# Substitutions in a minibinder against an Amblyomma Kunitz domain protein

The target is a BPTI/Kunitz inhibitor domain-containing protein from Amblyomma.

Target sequence: MKFLSIILLWGLNGVVPSPGDGLAKGEALESQSNGWETNVCFLRKNGNGTICQPLGYEIRYYYHQETDRCISFIPKSCGTTDGNNFAKREDCIKKCMPFSHCLVKKTGRKNNTNEGYTYLLGPDMCISAKYGVNAKYWPNANRFHTSYECHNTCAPGEPRK

Starting binder: MEIYERARVDGSRAAEIRREIRDYYEESGDDDIYFDVYDNDDEYRLDIYRGDELLYRVVFELR

Backbone model:
Amino acid sequence: MKFLSIILLWGLNGVVPSPGDGLAKGEALESQSNGWETNVCFLRKNGNGTICQPLGYEIRYYYHQETDRCISFIPKSCGTTDGNNFAKREDCIKKCMPFSHCLVKKTGRKNNTNEGYTYLLGPDMCISAKYGVNAKYWPNANRFHTSYECHNTCAPGEPRK
Amino acid sequence: MEIYERARVDGSRAAEIRREIRDYYEESGDDDIYFDVYDNDDEYRLDIYRGDELLYRVVFELR
Repeated sequence: MKFLSIILLWGLNGVVPSPGDGLAKGEALESQSNGWETNVCFLRKNGNGTICQPLGYEIRYYYHQETDRCISFIPKSCGTTDGNNFAKREDCIKKCMPFSHCLVKKTGRKNNTNEGYTYLLGPDMCISAKYGVNAKYWPNANRFHTSYECHNTCAPGEPRK
Repeated sequence: MEIYERARVDGSRAAEIRREIRDYYEESGDDDIYFDVYDNDDEYRLDIYRGDELLYRVVFELR
């Protein structure tokens, strides 16, 4: 049974005493509560990718403070990808938007009648749902009356049709 | 149909998305959901249907 290894790999890297990195469970043991390291979410976008050729698509993410959103981009340069630069949008949202209702899906039920949408963090998608008459909607919960509102709030951008 | 583009982090990403969307619809009681995966030299994508209707298409970064 290797549960401990997996958990330790994620948690231990975040707990392992290795100064020099921010909150992201990578290196530093030092608590973010005392502010010794700059929160990467407030740094300027790092536009680097890991692929130097533009012919191959690489999609990365950064936190855009003005809109409180993690925004996708296609790198135009390569180099280190530290700071405000994420490979997975989920990691950007968890790091930079930790109190957002986007993090908690609100599953509907097929037998309900009120059409709506919820954002699913893992897939990074807005999915249609049916809700009851007493359901709470954005900004109080991860439920939206329209796909547009869901995408504009929680998703990286509107999907193509 | 809505079309999503995703970074290809590893070869299991489509399986992760399929699993989570399946779990979502199982929770909601929707049993008409069906998945197709296309993985070839030119294309990597996941198509998600309700019955005959294509609801979502997730296109992964080309290799």

All structures and changes in binding described here were computed, not measured in the laboratory.

## Trial 1: I17F+D31Q

I17F+D31Q was strongly disfavored by the calculation. Binder Ile17, in the helix, had rested against target Pro123, while loop residue Asp31 grazed target Lys110. The variant had no reliable pose, so neither the bulkier ring nor the lost charge could be singled out. The starting binder remained the parent sequence.

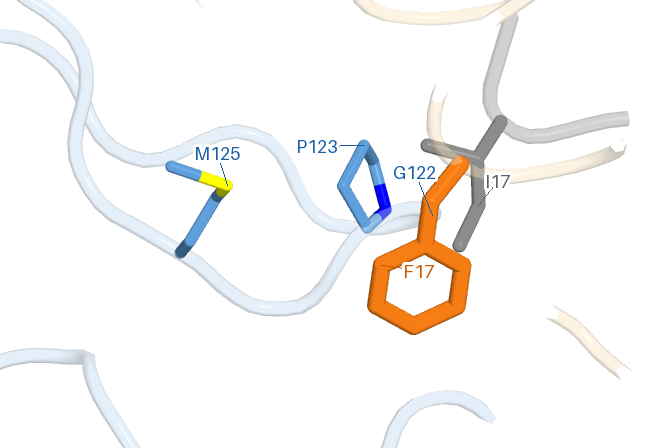
I17F near target Gly122, Pro123 and Met125, with the old side chain gray, the new one orange and target residues blue. Dashes in these pictures mark polar contacts in a single prediction; the text goes by what most predictions agree on, which may be fewer bonds.

## Trial 2: V9M+Y56F+E61N

The calculation plainly disfavored V9M+Y56F+E61N. In the binder's last strand, Phe56 still packed against target Met125 and Ile127 but, lacking a hydroxyl, lost the hydrogen bond to the Ser128 backbone. Met9 gave up contact with target Lys88, and Asn61 with target Tyr57, Glu58 and Ile59. Any of these losses may have mattered, and none of the substitutions was kept.

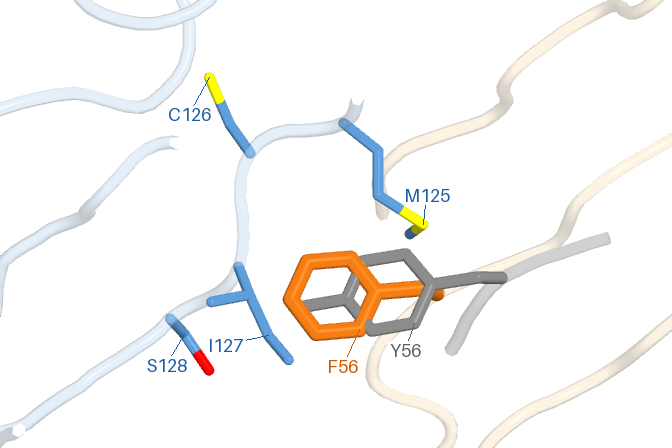
Y56F beside target Met125, Cys126, Ile127 and Ser128.

## Trial 3: R13N+G29E

R13N+G29E was heavily disfavored and left the binder's placement uncertain. Arg13 had reached from the binder helix to hydrogen-bond with the backbone of target Gly122, a distance asparagine may be too short to span. Binder Gly29 only brushed target Lys110, but replacing it could have strained its loop.

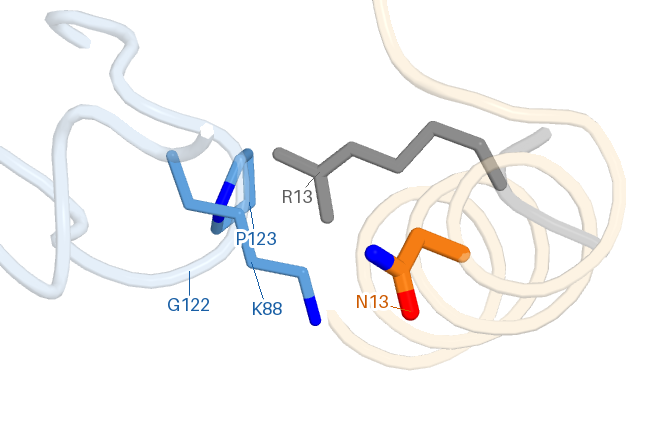
R13N overlaid on the parent pose, with target Lys88, Gly122 and Pro123.

## Trial 4: E5Y+R6Y+Y24F

E5Y+R6Y+Y24F was clearly favored by the calculation and became the parent sequence. In the binder helix, Phe24 stayed against target Thr107, Thr118, Leu120 and Ile127 and added Ala129. It lost the hydrogen bond to the target Ser128 backbone, but binder Tyr25 formed one instead. In the first strand, Tyr5 gave up the salt bridge to target Arg160, while Tyr6 kept the bond to the Pro123 backbone and released Asp124. A plain ring may suit the largely nonpolar patch around position 24, although no substitution was isolated.

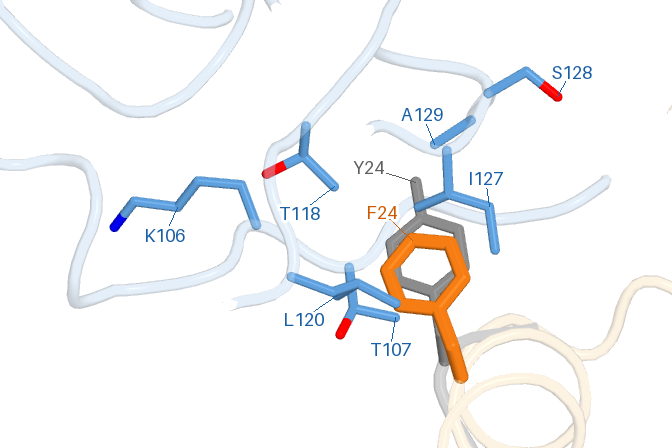
Y24F with the old binder overlaid on the new pose, among target Thr107, Thr118, Leu120, Ile127, Ser128 and Ala129.

## Trial 5: E2P+E20L

For E2P+E20L, the calculation was strongly unfavorable and gave no dependable complex. Binder Glu2 had hydrogen-bonded to target Ser147, and Glu20 had lain against target Pro123. Proline cannot make that side-chain bond and fits poorly in strands, but its effect could not be separated from that of leucine.

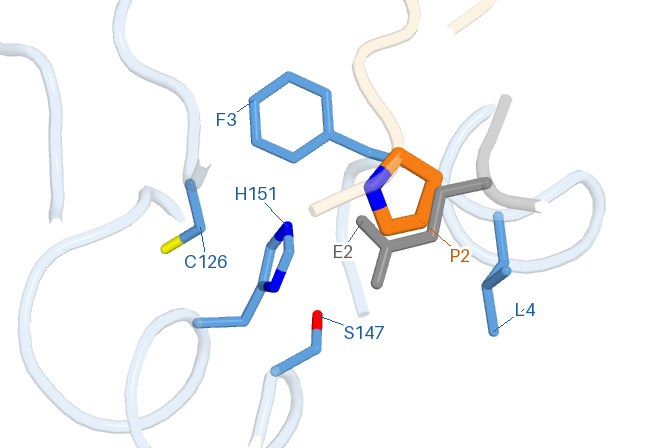
E2P overlaid on the parent pose, near target Cys126, Ser147 and His151.

## Trial 6: Y6H+S28Y

Y6H+S28Y was also sharply disfavored, with no trustworthy pose. Binder Tyr6 had bonded to the backbone of target Pro123. Ser28, at the end of the binder helix, had sat against target Gly108 and shared a backbone hydrogen bond with Lys110. A large ring might crowd that close approach, and histidine might fall short of Pro123.

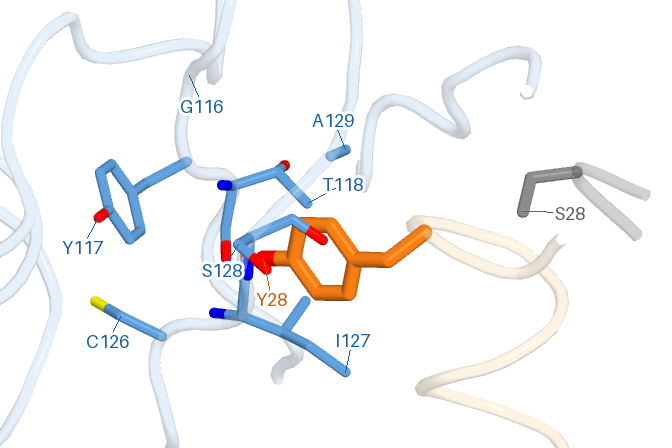
S28Y overlaid on the parent pose, with target Tyr117, Thr118, Ile127, Ser128 and Ala129.

## Trial 7: I3V+Y4F+R13E

The calculation plainly disfavored I3V+Y4F+R13E. Binder Phe4 preserved the packing against target Met125 and His151 but lost the hydrogen bond to the Cys126 backbone. Glu13 lost the bond to target Gly122, and position 3 had no stable contact either way. Removing side-chain donors that had engaged the target's backbone was a plausible cause.

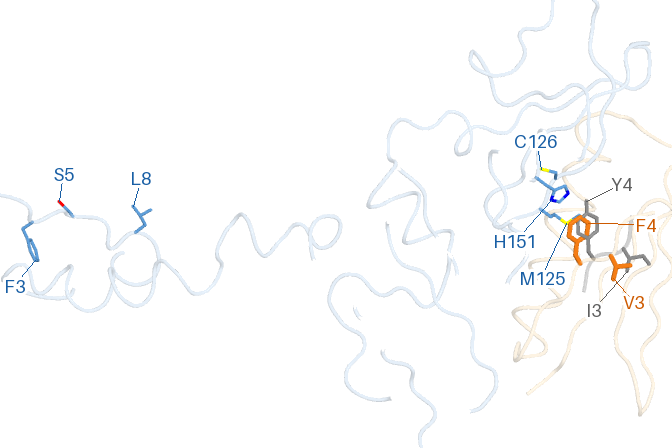
Y4F and I3V near target Met125, Cys126 and His151.

## Trial 8: E20Q+Y56H

E20Q+Y56H was clearly favored, and both substitutions entered the parent sequence. Binder His56 retained tyrosine's contact with target Ile127 and its hydrogen bonds to Ser128, and now packed against Ser128 too. Gln20 stayed on target Pro123. Elsewhere, binder Glu2, Tyr6 and Arg50 gained packing on target Ser147, Pro123 and Lys130, respectively, while Tyr25 lost its bond to the Ser128 side chain. A compact ring that still hydrogen-bonds, unlike phenylalanine, may suit position 56, though Gln20 could also have contributed.

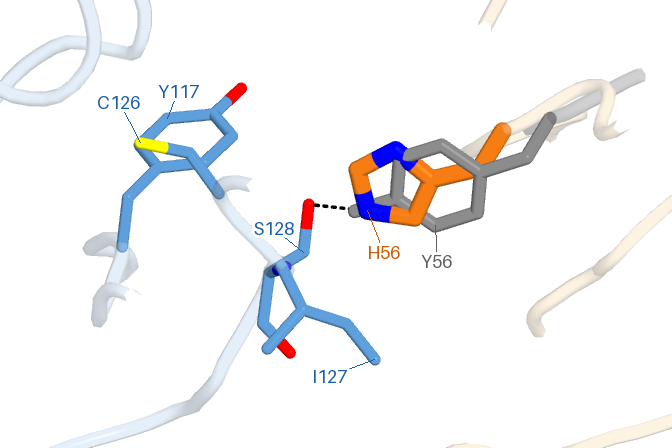
Y56H beside target Tyr117, Cys126, Ile127 and Ser128.

## Trial 9: R13L+F24V+Y25Q

R13L+F24V+Y25Q was strongly disfavored by the calculation, which could not place the binder with confidence. Binder Phe24 had covered the target patch around Leu120 and Ile127, Tyr25 had engaged Ile127 and the Ser128 backbone, and Arg13 had bonded to Gly122. Losing both rings and the arginine probably stripped the helix of much of its contact surface.

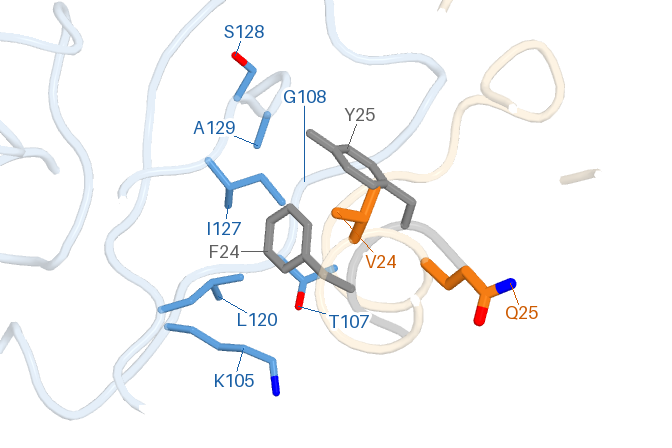
F24V and Y25Q overlaid on the parent pose, with target Thr107, Leu120, Ile127, Ser128 and Ala129.

## Trial 10: Y4Q+Y25P+G29Q

Y4Q+Y25P+G29Q was heavily disfavored and yielded no reliable pose. Binder Tyr4 had combined packing on target Met125 and His151 with hydrogen bonds to Cys126 and His151, a role glutamine is unlikely to fill. Proline removed the Tyr25 ring from target Ile127 and may have distorted the helix. Binder Gly29 had made only glancing contact.

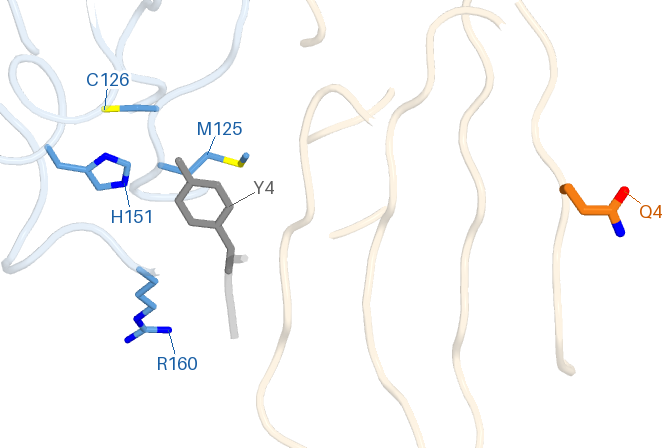
Y4Q overlaid on the parent pose, with target Met125, Cys126, His151 and Arg160.

## Trial 11: A7L+S28E

The calculation strongly disfavored A7L+S28E. Binder Glu28 touched target Gly108 and Arg109 and bonded to the Gly108 backbone, but the backbone bond to Lys110 disappeared. The pose shifted: binder Glu2 left target Ser147, and Tyr5 replaced Tyr4 against Met125. Neither alanine nor leucine at position 7 held a target contact, so any effect there was probably indirect.

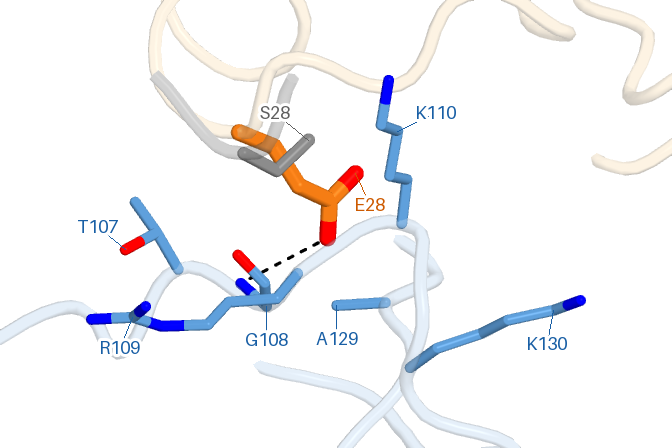
S28E beside target Thr107, Gly108, Arg109 and Lys110.

## Trial 12: E2Q+Y4L+R13Y

With E2Q+Y4L+R13Y, the design was sharply disfavored and its pose unresolved. Binder Glu2 had engaged target Ser147 and formed a salt bridge with Lys161, which neutral glutamine cannot make. Leucine lacked the hydroxyl with which Tyr4 bonded to target Cys126 and His151, and Arg13's link to Gly122 was also at stake. The separate costs remained unknown.

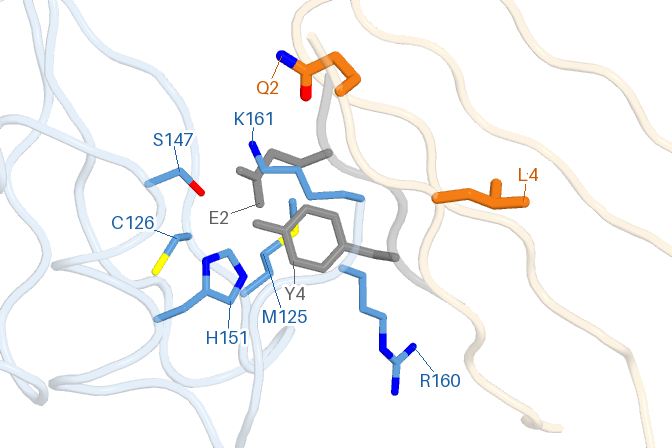
Y4L and E2Q overlaid on the parent pose, with target Met125, Cys126, Ser147, His151 and Lys161.

## Trial 13: Y5D+F24Y+E27D

Y5D+F24Y+E27D was strongly disfavored by the calculation. The restored binder Tyr24 bonded to the backbones of target Lys106 and Gly108 but lost Ala129. Further along the helix, the shorter Asp27 lost glutamate's salt bridge to target Lys105 and hydrogen bond to Thr107, suggesting that reach mattered as well as charge. Binder position 5 gave up only a marginal contact with target Arg160.

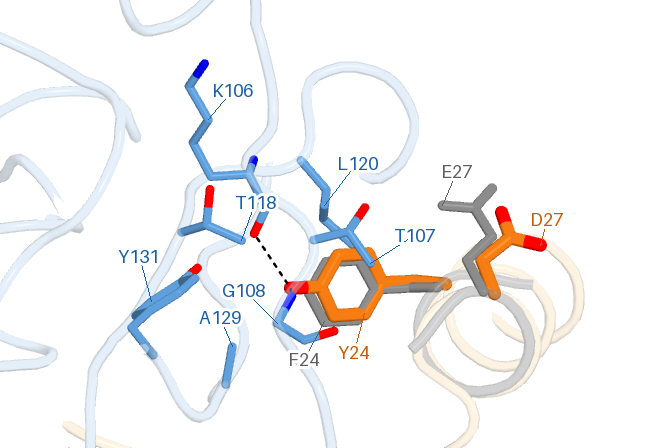
F24Y and E27D near target Lys106, Thr107, Gly108, Leu120 and Ala129.

## Trial 14: S28E+D39I

The calculation plainly disfavored S28E+D39I. This time binder Glu28 kept the backbone bond to target Lys110, bonded to Gly108 and added packing on Thr107, Arg109 and Ala129. Position 39, in the binder's second strand, stayed clear of the target, and binder Tyr6 lost its packing on target Pro123. With so much contact gained, the interface did not readily explain the result.

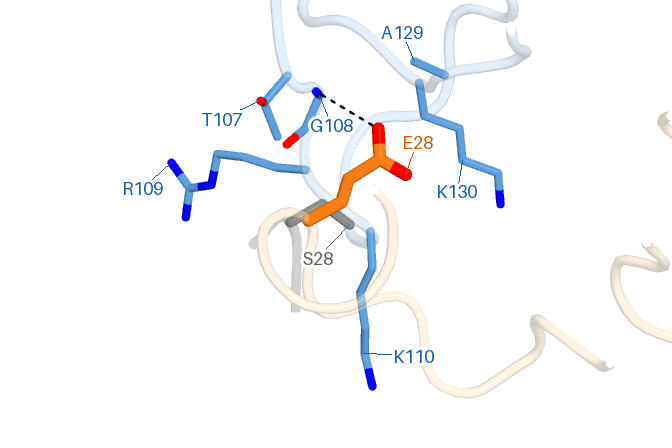
S28E among target Thr107, Gly108, Arg109, Lys110 and Ala129.

## Trial 15: E2M+F24Y+E27M

E2M+F24Y+E27M was heavily disfavored, and the pose moved. Binder Met2 packed against target Ser147 and Pro159, while Met27 merely skimmed Lys105 and Thr107, so both positions lost their hydrogen bonds and salt bridges. Binder Tyr24 again bonded to the target Gly108 backbone and lost Ala129. Nonpolar side chains appeared to be poor replacements for glutamates facing lysines.

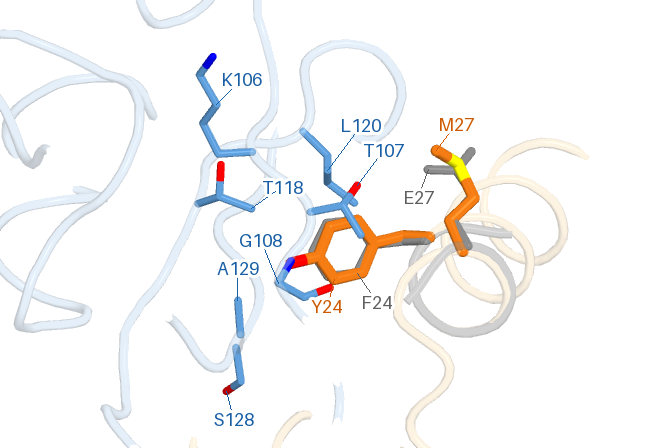
F24Y and E27M near target Thr107, Gly108, Thr118, Leu120 and Ala129.

## Trial 16: A15E+Q20S+R22K

A15E+Q20S+R22K was essentially neutral in the calculation and was not carried forward. Binder helix positions 15 and 22 made no lasting target contact before or after, and Ser20 touched target Pro123 as glutamine had. Binder His56 lost its bond to the target Ser128 side chain. The substituted positions seemed tolerant, at least of these polar residues.

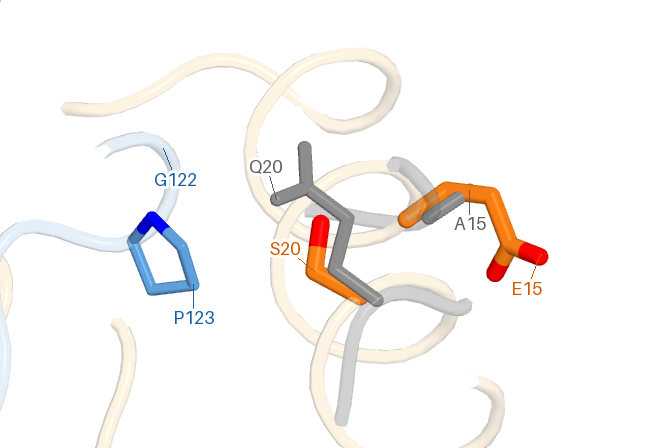
Q20S and A15E, with target Gly122 and Pro123.

## Trial 17: R13Q+D31R+R50D

The calculation strongly disfavored R13Q+D31R+R50D. Binder Gln13 no longer bonded to target Gly122, and Arg31 lost aspartate's salt bridge to target Lys110, which it might instead repel. In the third strand, Asp50 removed a like-charge pairing with target Lys130, but lost the packing there and formed no salt bridge in return.

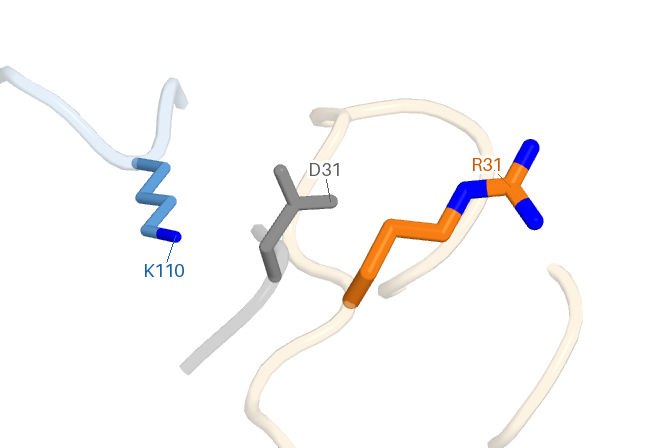
D31R with target Lys110.

## Trial 18: I17L+F24Y+D31E

I17L+F24Y+D31E was sharply disfavored and produced no credible placement. Binder Ile17 had contacted target Pro123, Phe24 the patch around Leu120, and Asp31 the charge of Lys110. Each substitution was chemically conservative, and the starting binder had docked with Tyr24, so the earlier contacts did not account for so large an effect.

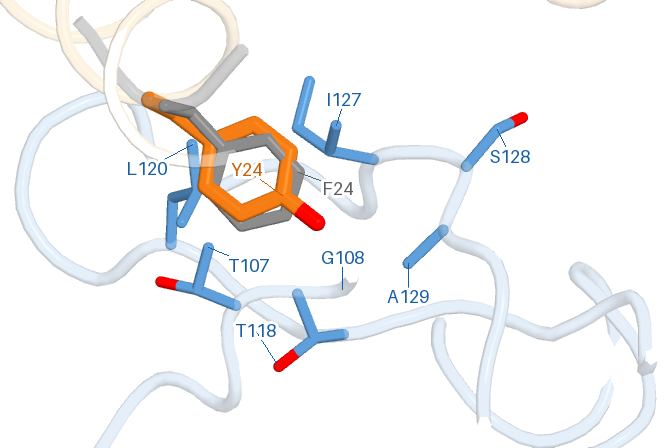
F24Y among target Thr107, Gly108, Thr118, Leu120, Ile127, Ser128 and Ala129.

## Trial 19: G29N+D30E+D31Y

G29N+D30E+D31Y was plainly disfavored by the calculation. In the binder loop, Asn29 still grazed target Lys110 and Glu30 still packed against it, but Tyr31 lost the salt bridge. Binder Glu27 also traded its hydrogen bond to target Thr107 for packing. These lost polar contacts were the likeliest cost.

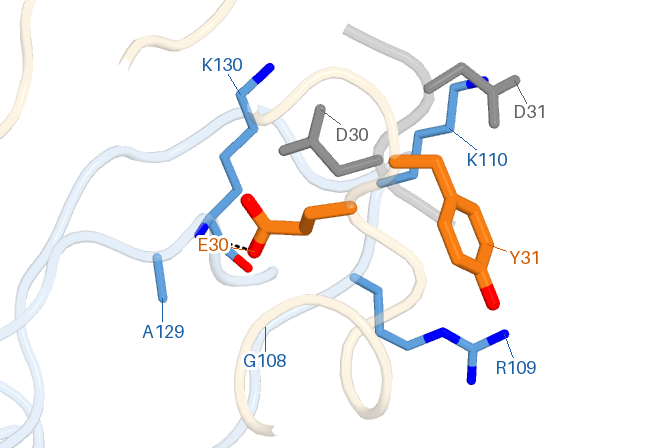
D30E and D31Y near target Gly108, Arg109 and Lys110.

## The final design

The best design came from trial 8 and carried E5Y+R6Y+E20Q+Y24F+Y56H. The calculation favored it over the starting binder and modelled its interface with confidence.

Final binder: MEIYYYARVDGSRAAEIRRQIRDFYEESGDDDIYFDVYDNDDEYRLDIYRGDELLHRVVFELR

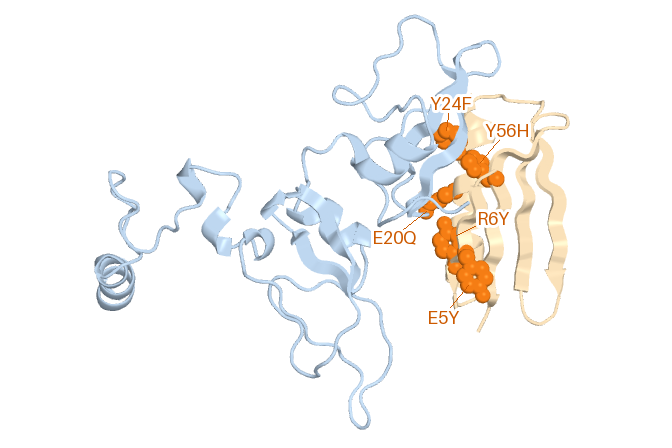
The final complex, with the target pale blue, the binder pale orange and the side chains that differ from the start as orange spheres.

## What this target wants from a binder

The predictions favored aromatic side chains along the target strand from Met125 to Ala129. Binder Phe24 covered the patch around Leu120 and Ile127, while Tyr4, Tyr25 and His56 combined packing with hydrogen bonds to the backbone of target Cys126 or Ser128. At the neighboring target loop, the preferred design had binder Tyr6 and Arg13 bonding to the backbones of Pro123 and Gly122, with Ile17 against Pro123 and Ile21 against Met125.

Around this center, the predictions favored acidic binder residues facing target lysines: Glu2 with Lys161, Glu27 with Lys105 and Asp31 with Lys110. They also preferred a small serine at binder position 28, close to target Gly108. Positions 15, 20 and 22 accepted other polar residues.

The changes to avoid, on these predictions, were replacing binder Tyr4 or Arg13, removing the rings at 24 and 25, restoring tyrosine at 24, enlarging Ser28, and shortening or neutralizing the acidic side chains. Because every trial combined substitutions, these preferences were inferred from patterns across variants, and none was established for a single residue alone.